# Fitting a minibinder to the helices and tail of YbaB

A phenylalanine closes the target chain, an aromatic ring on a short loop beyond the last helix. The target is the nucleoid-associated protein YbaB from an unclassified Parcubacteria group organism, possibly just one domain of it.

Target sequence: MGMFDKLKDLKKLKDLDSSLAKERMESELNGIKVIVNGKAEIVEITLNMDLDKEKMEKSVKDCVNDACGKAKMVMARRAAEMSGLNF

Starting binder, 91 residues: SLSPEEIKEKEREIAKDAIEYLKQFRDPSREYLKTLKPGSEMQKKSLRVLIQVVKGIKSFREVAGGGAEEEIKEDQKEIERLKALLKKALQ

Structure prediction before any mutation:
């Protein structure tokens, strides 16, 4: 298989990756909300200023990890639904 | 114009970037696979895609050079394991 053929299939993955930037996944806990895109990039964090420092930090961490986990599942599902990869 | 040697070096650089990019798909695909029901259509689709992604990584390591022989062996072992899982899912 030549380099050009490998690059064509890589481009299909890059096109999918670009489309994932438009997807949104969110997680909410203790009044804290985190929104990420399908590339697992953080788009927005909303804090709950009524929480003490330790609870706020833990809730943000848990929301980020949960939202990013959802993003990973969306990306993997979309990749699995894609056809025509031939590395 | 670029010499043959300059073209080869650019290809190695592209291959190194491609390896790192494909790992960003490989790792979540491994995790997603764990969530799927054995024998399901999505498990089979995910196995096929993951096999291709790891084959891509292995193929680009062969182009990148630089003593990646152990990584290439590990990639081949993973491909064989995934193919065995796919064969089982198709039964």
């Amino acid at each position: 298989m030549g380099m050009f053929d490998k690059l064509k299939d890589l481009k299909k993955l890059k096109d999918l990756d670009s489309s994932l930037a438009k997807e949104r996944m969110e997680s909410e806990l203790n009044g804290i909300k985190v929104i990420v895109n399908g590339k697992a990039e953080i788009v927005e964090i909303t804090l709950n200023m009524d929480l003490d420092k330790e609870k706020m930090e833990k809730s943000v961490k848990d929301c980020v990890n949960d939202a990013c986990g959802k993003a990973k599942m969306v990306m993997a599902r979309r990749a699995a639904e894609m056809s025509g990869l031939n590395f | 114009s670029l010499s043959p040697e300059e073209i080869k070096e650019k290809e190695r650089e592209i291959a190194k970037d491609a390896i790192e990019y494909l790992k960003q798909f490989r790792d979540p695909s491994r995790e997603y696979l764990k969530t799927l029901k054995p024998g399901s259509e999505m498990q089979k689709k995910s196995l096929r895609v993951l096999i291709q992604v790891v084959k891509g990584i292995k193929s680009f390591r062969e182009v990148a050079g630089g003593g990646a022989e152990e990584e290439i062996k590990e990639d081949q072992k993973e491909i064989e394991r995934l193919k065995a899982l796919l064969k089982k899912a198709l039964q």

The binder's first helix lay across the target's Leu10, Leu13 and the stretch from Lys72 to Arg77. Its second helix ran past the target's Ala79 and Ala80, the tail ending in Phe87, and Met3 and Lys6. All structures and outcomes here came from computation, not from experiment.

## The second helix and the target's tail

Predicted affinity after K45W was sharply reduced. The binder's Lys45 had rested against the target's Ala80, and with tryptophan there the complex could not be modelled reliably. A rigid double ring may be a poor substitute for a flexible, charged chain. The starting design remained the running best.

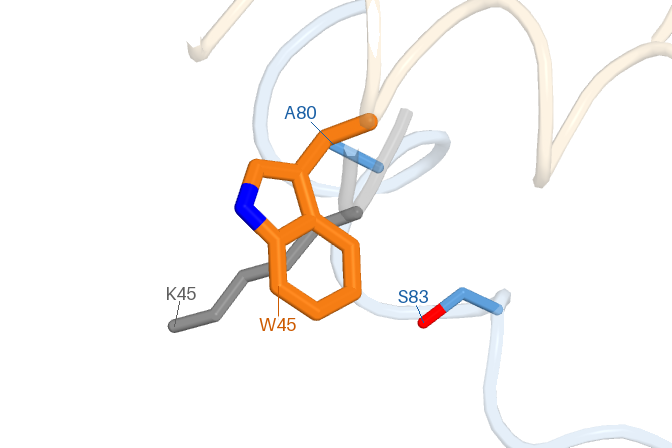
K45W near the target's Ala80 and Ser83, with the old side chain gray, the new one orange and target residues blue. Dashes in these pictures mark polar contacts in a single prediction; the text goes by what most predictions agree on, which may be fewer bonds.

Carrying Q52L and V63F, the next mutant was impaired in predicted binding. The binder's Gln52 had touched the target's Leu85 and Asn86 and hydrogen-bonded to the backbone of Phe87. Leucine, which has no polar group, kept only Leu85. Phe63 met the target's Met3 as valine had, while the binder's Pro28 lost touch with Met75. The missing hydrogen bond is a plausible cause, but the two mutations shared the result, and both were dropped.

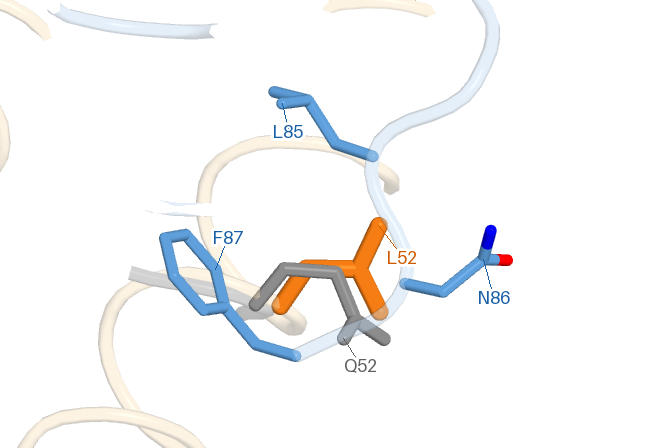
Q52L beside the target's Leu85, Asn86 and Phe87.

With V54N, modelled binding was essentially unaffected. Neither valine nor asparagine at this binder position made lasting contact with the target. The binder's Phe25 picked up the target's Leu16, to no evident benefit, and the mutation was not kept.

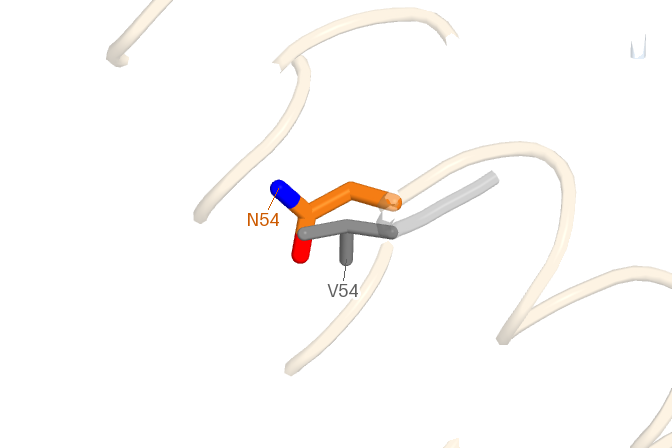
V54N, with no target residue close enough to draw.

## Contacts along both helices

Computed affinity fell steeply after E11R and E31R. The binder's Glu11 had leaned on the target's Met3, and Glu31 had grazed Met73, but the mutant had no dependable bound arrangement. Two charge reversals facing a lysine-rich target may have brought repulsion, though neither could be blamed individually. Both were discarded.

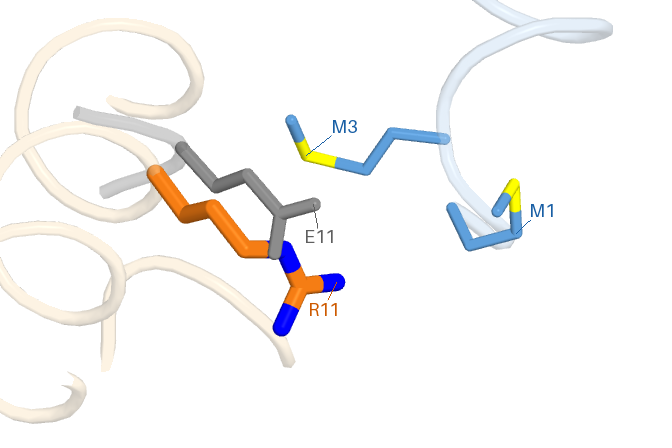
E11R near the target's Met1 and Met3.

The mutant with L22R and Q52N was predicted to bind far worse than the running best. The binder's Leu22 had sat against the target's Leu10 and Phe87, a greasy spot for a charged arginine. Asparagine keeps the amide of Gln52 but is one carbon shorter, so it might not reach the tail's backbone. No trustworthy complex emerged to test either idea, and the pair was set aside.

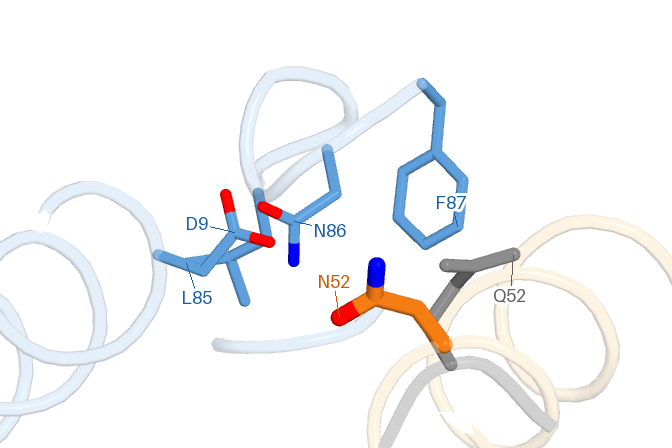
Q52N with the target's Asp9, Leu85, Asn86 and Phe87.

## Opposite the target's alanines

For K45V, predicted binding suffered badly. The binder's Lys45 again gave up its place against the target's Ala80, and again the complex could not be placed with confidence. Since a large and a small hydrophobic replacement both fared poorly, lysine's charge or flexible reach probably mattered, although its modest contact did not explain so large a loss. Lysine stayed.

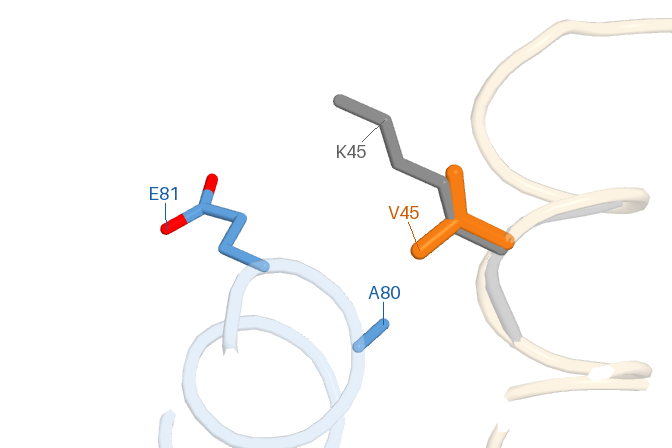
K45V, laid onto the earlier design's pose, near the target's Ala80 and Glu81.

Predicted affinity after V49A was improved. The binder's Val49 had pressed against the target's Ala79 and Ala80, whereas alanine only brushed those residues and Leu85. The binder's Pro28 also lost its contact with Met75. Less contact was thus preferred, perhaps because a smaller side chain let the helices settle together, or because alanine favors a helix more than valine does. This mutant became the running best.

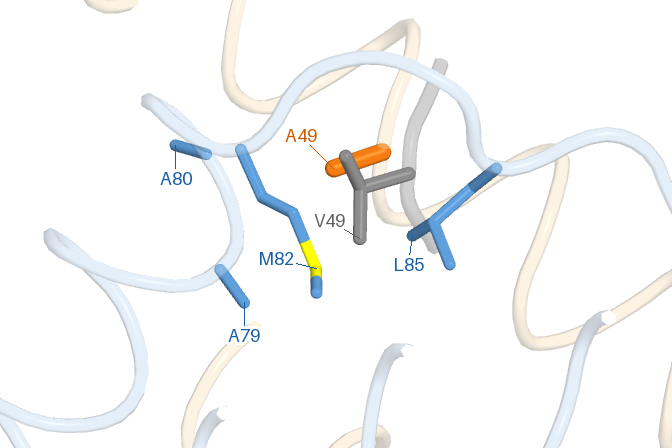
V49A facing the target's Ala79, Ala80, Met82 and Leu85.

## The first helix and the leucine patch

Carrying Y21V, the binder was weaker than the running best in the prediction. Its Tyr21 had covered the target's Leu10, Leu13, Lys14 and Asp17, with hydrogen bonds to Asp17 and the backbones of Leu13 and Lys14. Valine reached only Leu10 and Lys14 and made none of those bonds.

Other contacts shifted too: the binder's Ala18 took over from Leu22 against the target's Leu10, Phe25 gained Asp17, Phe60 gained Phe87, and Gln52 lost Asn86. These changes apparently could not replace the ring and its hydroxyl, so tyrosine stayed.

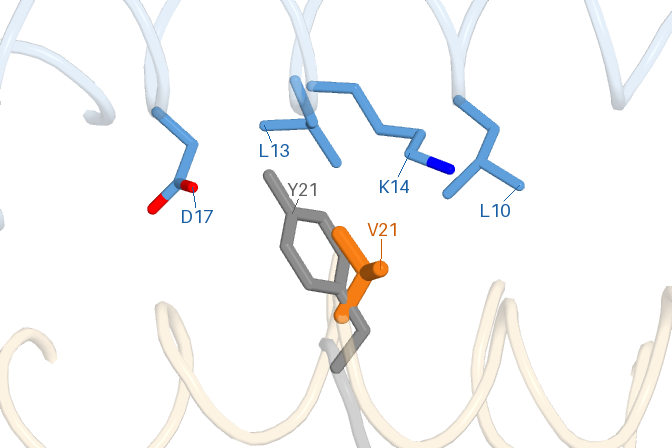
Y21V against the target's Leu10, Leu13, Lys14 and Asp17.

With F25Y, computed binding improved. The binder's Phe25 had lain among the target's Leu13, Leu16 and Met75. Tyrosine held on to these, added Leu20 and Ala79, and formed a hydrogen bond to Asp17. A hydrophobic patch with an acid at its edge suits tyrosine, whose ring can be buried while its hydroxyl finds a partner. F25Y joined V49A in the running best.

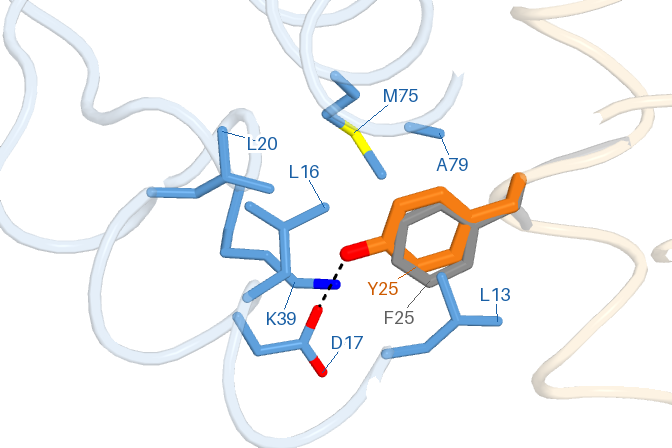
F25Y among the target's Leu13, Leu16, Asp17, Leu20, Met75 and Ala79.

Modelled affinity after K10L was about the same. This binder position had no persistent target contact with either side chain. The binder's Tyr25 slipped from the target's Leu20 and Ser59 no longer nestled against Lys6, at little apparent cost. The mutation was not retained.

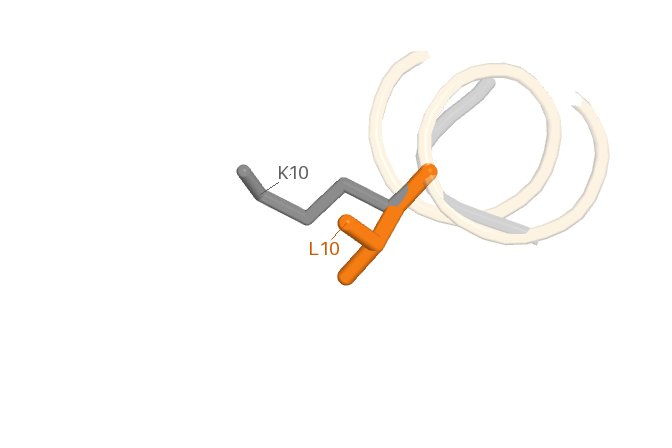
K10L, with no target residue near enough to show.

## Around Phe87

The Q52K mutant was impaired in predicted binding. Lysine still touched the target's Leu85 and hydrogen-bonded to its backbone, but it gave up glutamine's contact with Asn86 and its bond to the backbone of Phe87. Together with the earlier leucine and asparagine mutants, this suggested that the tail prefers an amide with glutamine's reach, though only this mutant changed the position alone. Gln52 was kept.

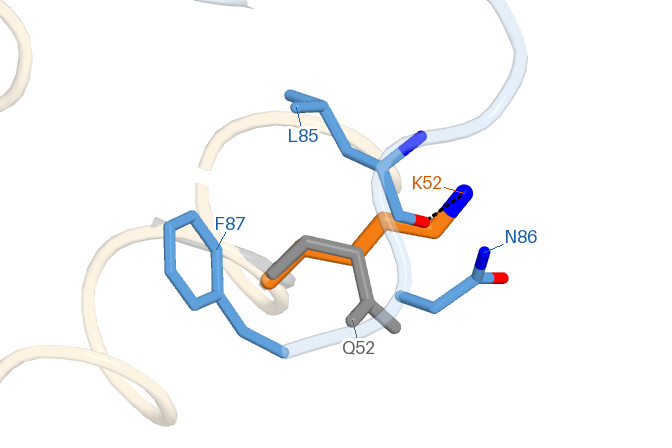
Q52K alongside the target's Leu85, Asn86 and Phe87.

For V53P, binding was predicted to suffer severely. The binder's Val53 had only skimmed the target's Phe87, yet the mutant yielded no credible complex. Proline lacks the backbone hydrogen that a helix needs, so it probably distorted the helix that carries Gln52. It was rejected.

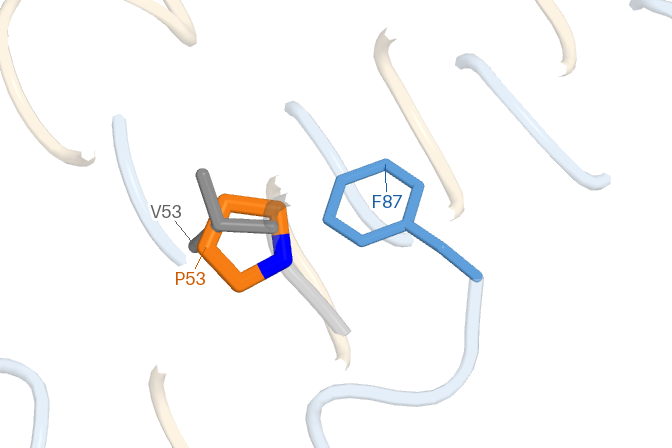
V53P, laid onto the earlier design's pose, next to the target's Phe87.

Predicted affinity rose after S29L and S59E. The binder's Ser29 had hardly reached the target's Ala76, while leucine settled against both Ala76 and Ala79. Glu59 stayed in contact with the target's Lys6 but lost serine's hydrogen bond to it. Meanwhile, the binder's Lys55 came to lie against Phe87 and hydrogen-bond to its backbone.

Better hydrophobic coverage, an acid near a lysine and the new hold on the tail could each have helped, and neither mutation was tested alone. Both entered the running best.

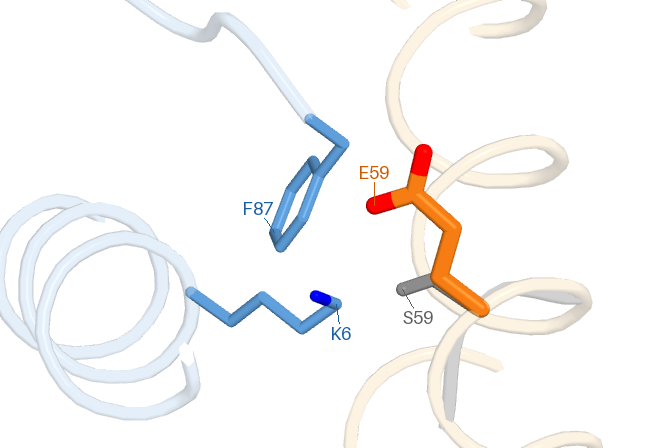
S59E with the target's Lys6 and Phe87.

## Along the target's last helix

Carrying E31I, the binder was practically unchanged in computed binding. Isoleucine made fuller contact with the target's Met73 than glutamate had, but extra hydrophobic contact at this spot seemed to count for little. Glu31 remained.

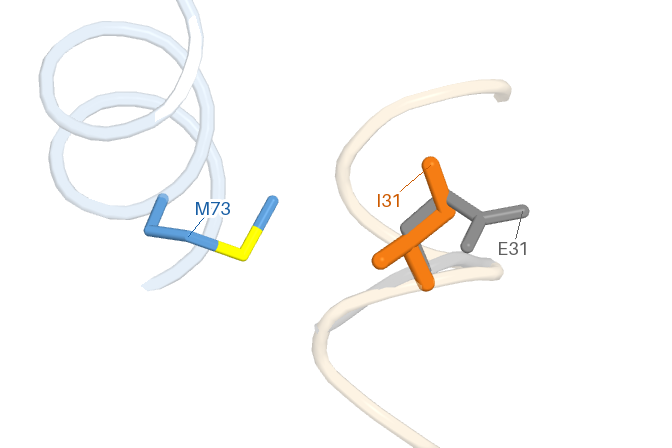
E31I beside the target's Met73.

With A49L, predicted binding suffered heavily. Leucine pushed up against the target's Ala79, Ala80 and Leu85, where the binder's alanine had made only glancing contact. Alanine had now outperformed both valine and leucine. Because leucine is itself a good helix former, limited room was the likelier explanation, and Ala49 stayed.

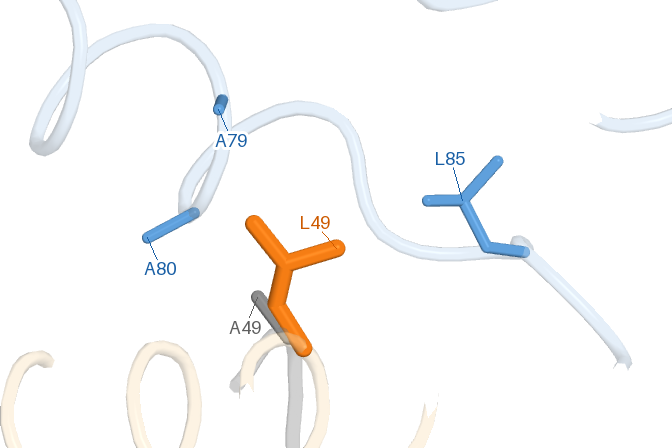
A49L facing the target's Ala79, Ala80 and Leu85.

Modelled affinity after P28V was roughly unchanged. The binder's Pro28 had touched the target's Lys72, and valine extended that contact to Met75 and Ala76. The contacts did not explain why this brought no gain, and the mutation was left out.

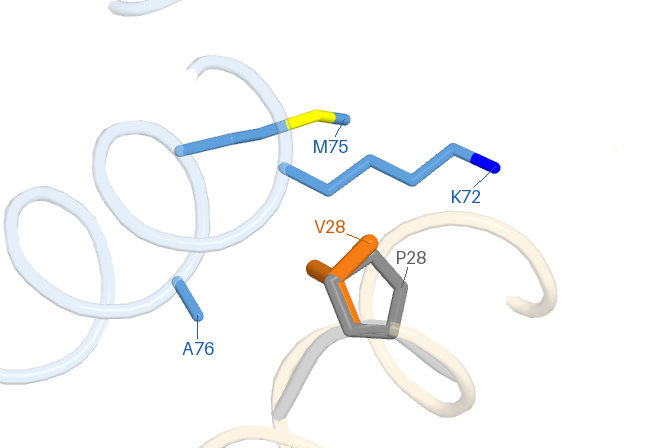
P28V near the target's Lys72, Met75 and Ala76.

## What YbaB wants from a binder

The best design overall carried F25Y, S29L, V49A and S59E. It was predicted to bind far better than the starting design, with a confidently modelled interface.

Final binder: SLSPEEIKEKEREIAKDAIEYLKQYRDPLREYLKTLKPGSEMQKKSLRALIQVVKGIKEFREVAGGGAEEEIKEDQKEIERLKALLKKALQ

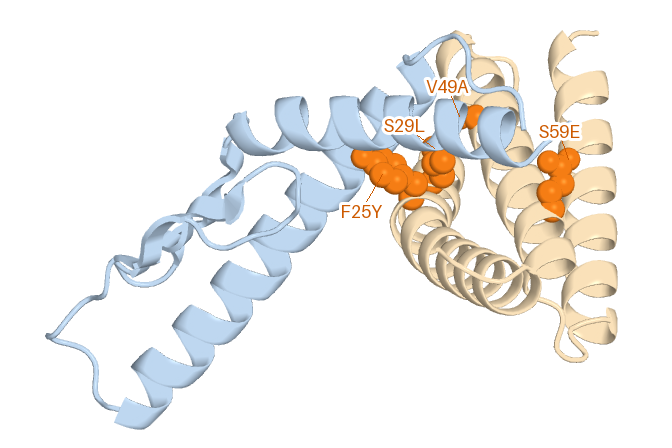
The final complex, with the target pale blue, the binder pale orange and side chains that differ from the start as orange spheres.

The predictions favor tyrosines at binder positions 21 and 25, where rings cover the target's leucine patch and hydroxyls can reach Asp17. They favor a small side chain at 49, opposite the target's Ala79 and Ala80, along with lysine at 45. At the target's tail, they favor Gln52 bonded to the backbone of Phe87, joined in the final model by Lys55.

Leu29 against the target's alanines and Glu59 beside its Lys6 were favored as a pair. The binder's Leu22, between the target's Leu10 and Phe87, is probably best left hydrophobic, though it was never changed alone.

The predictions argue against bulk at binder position 49, hydrophobic replacements at 45, proline at 53 and arginines at 11 and 31 together. They offer little reward for added hydrophobic contact at 28 or 31, or for changes at 10 and 54, which lay clear of the target.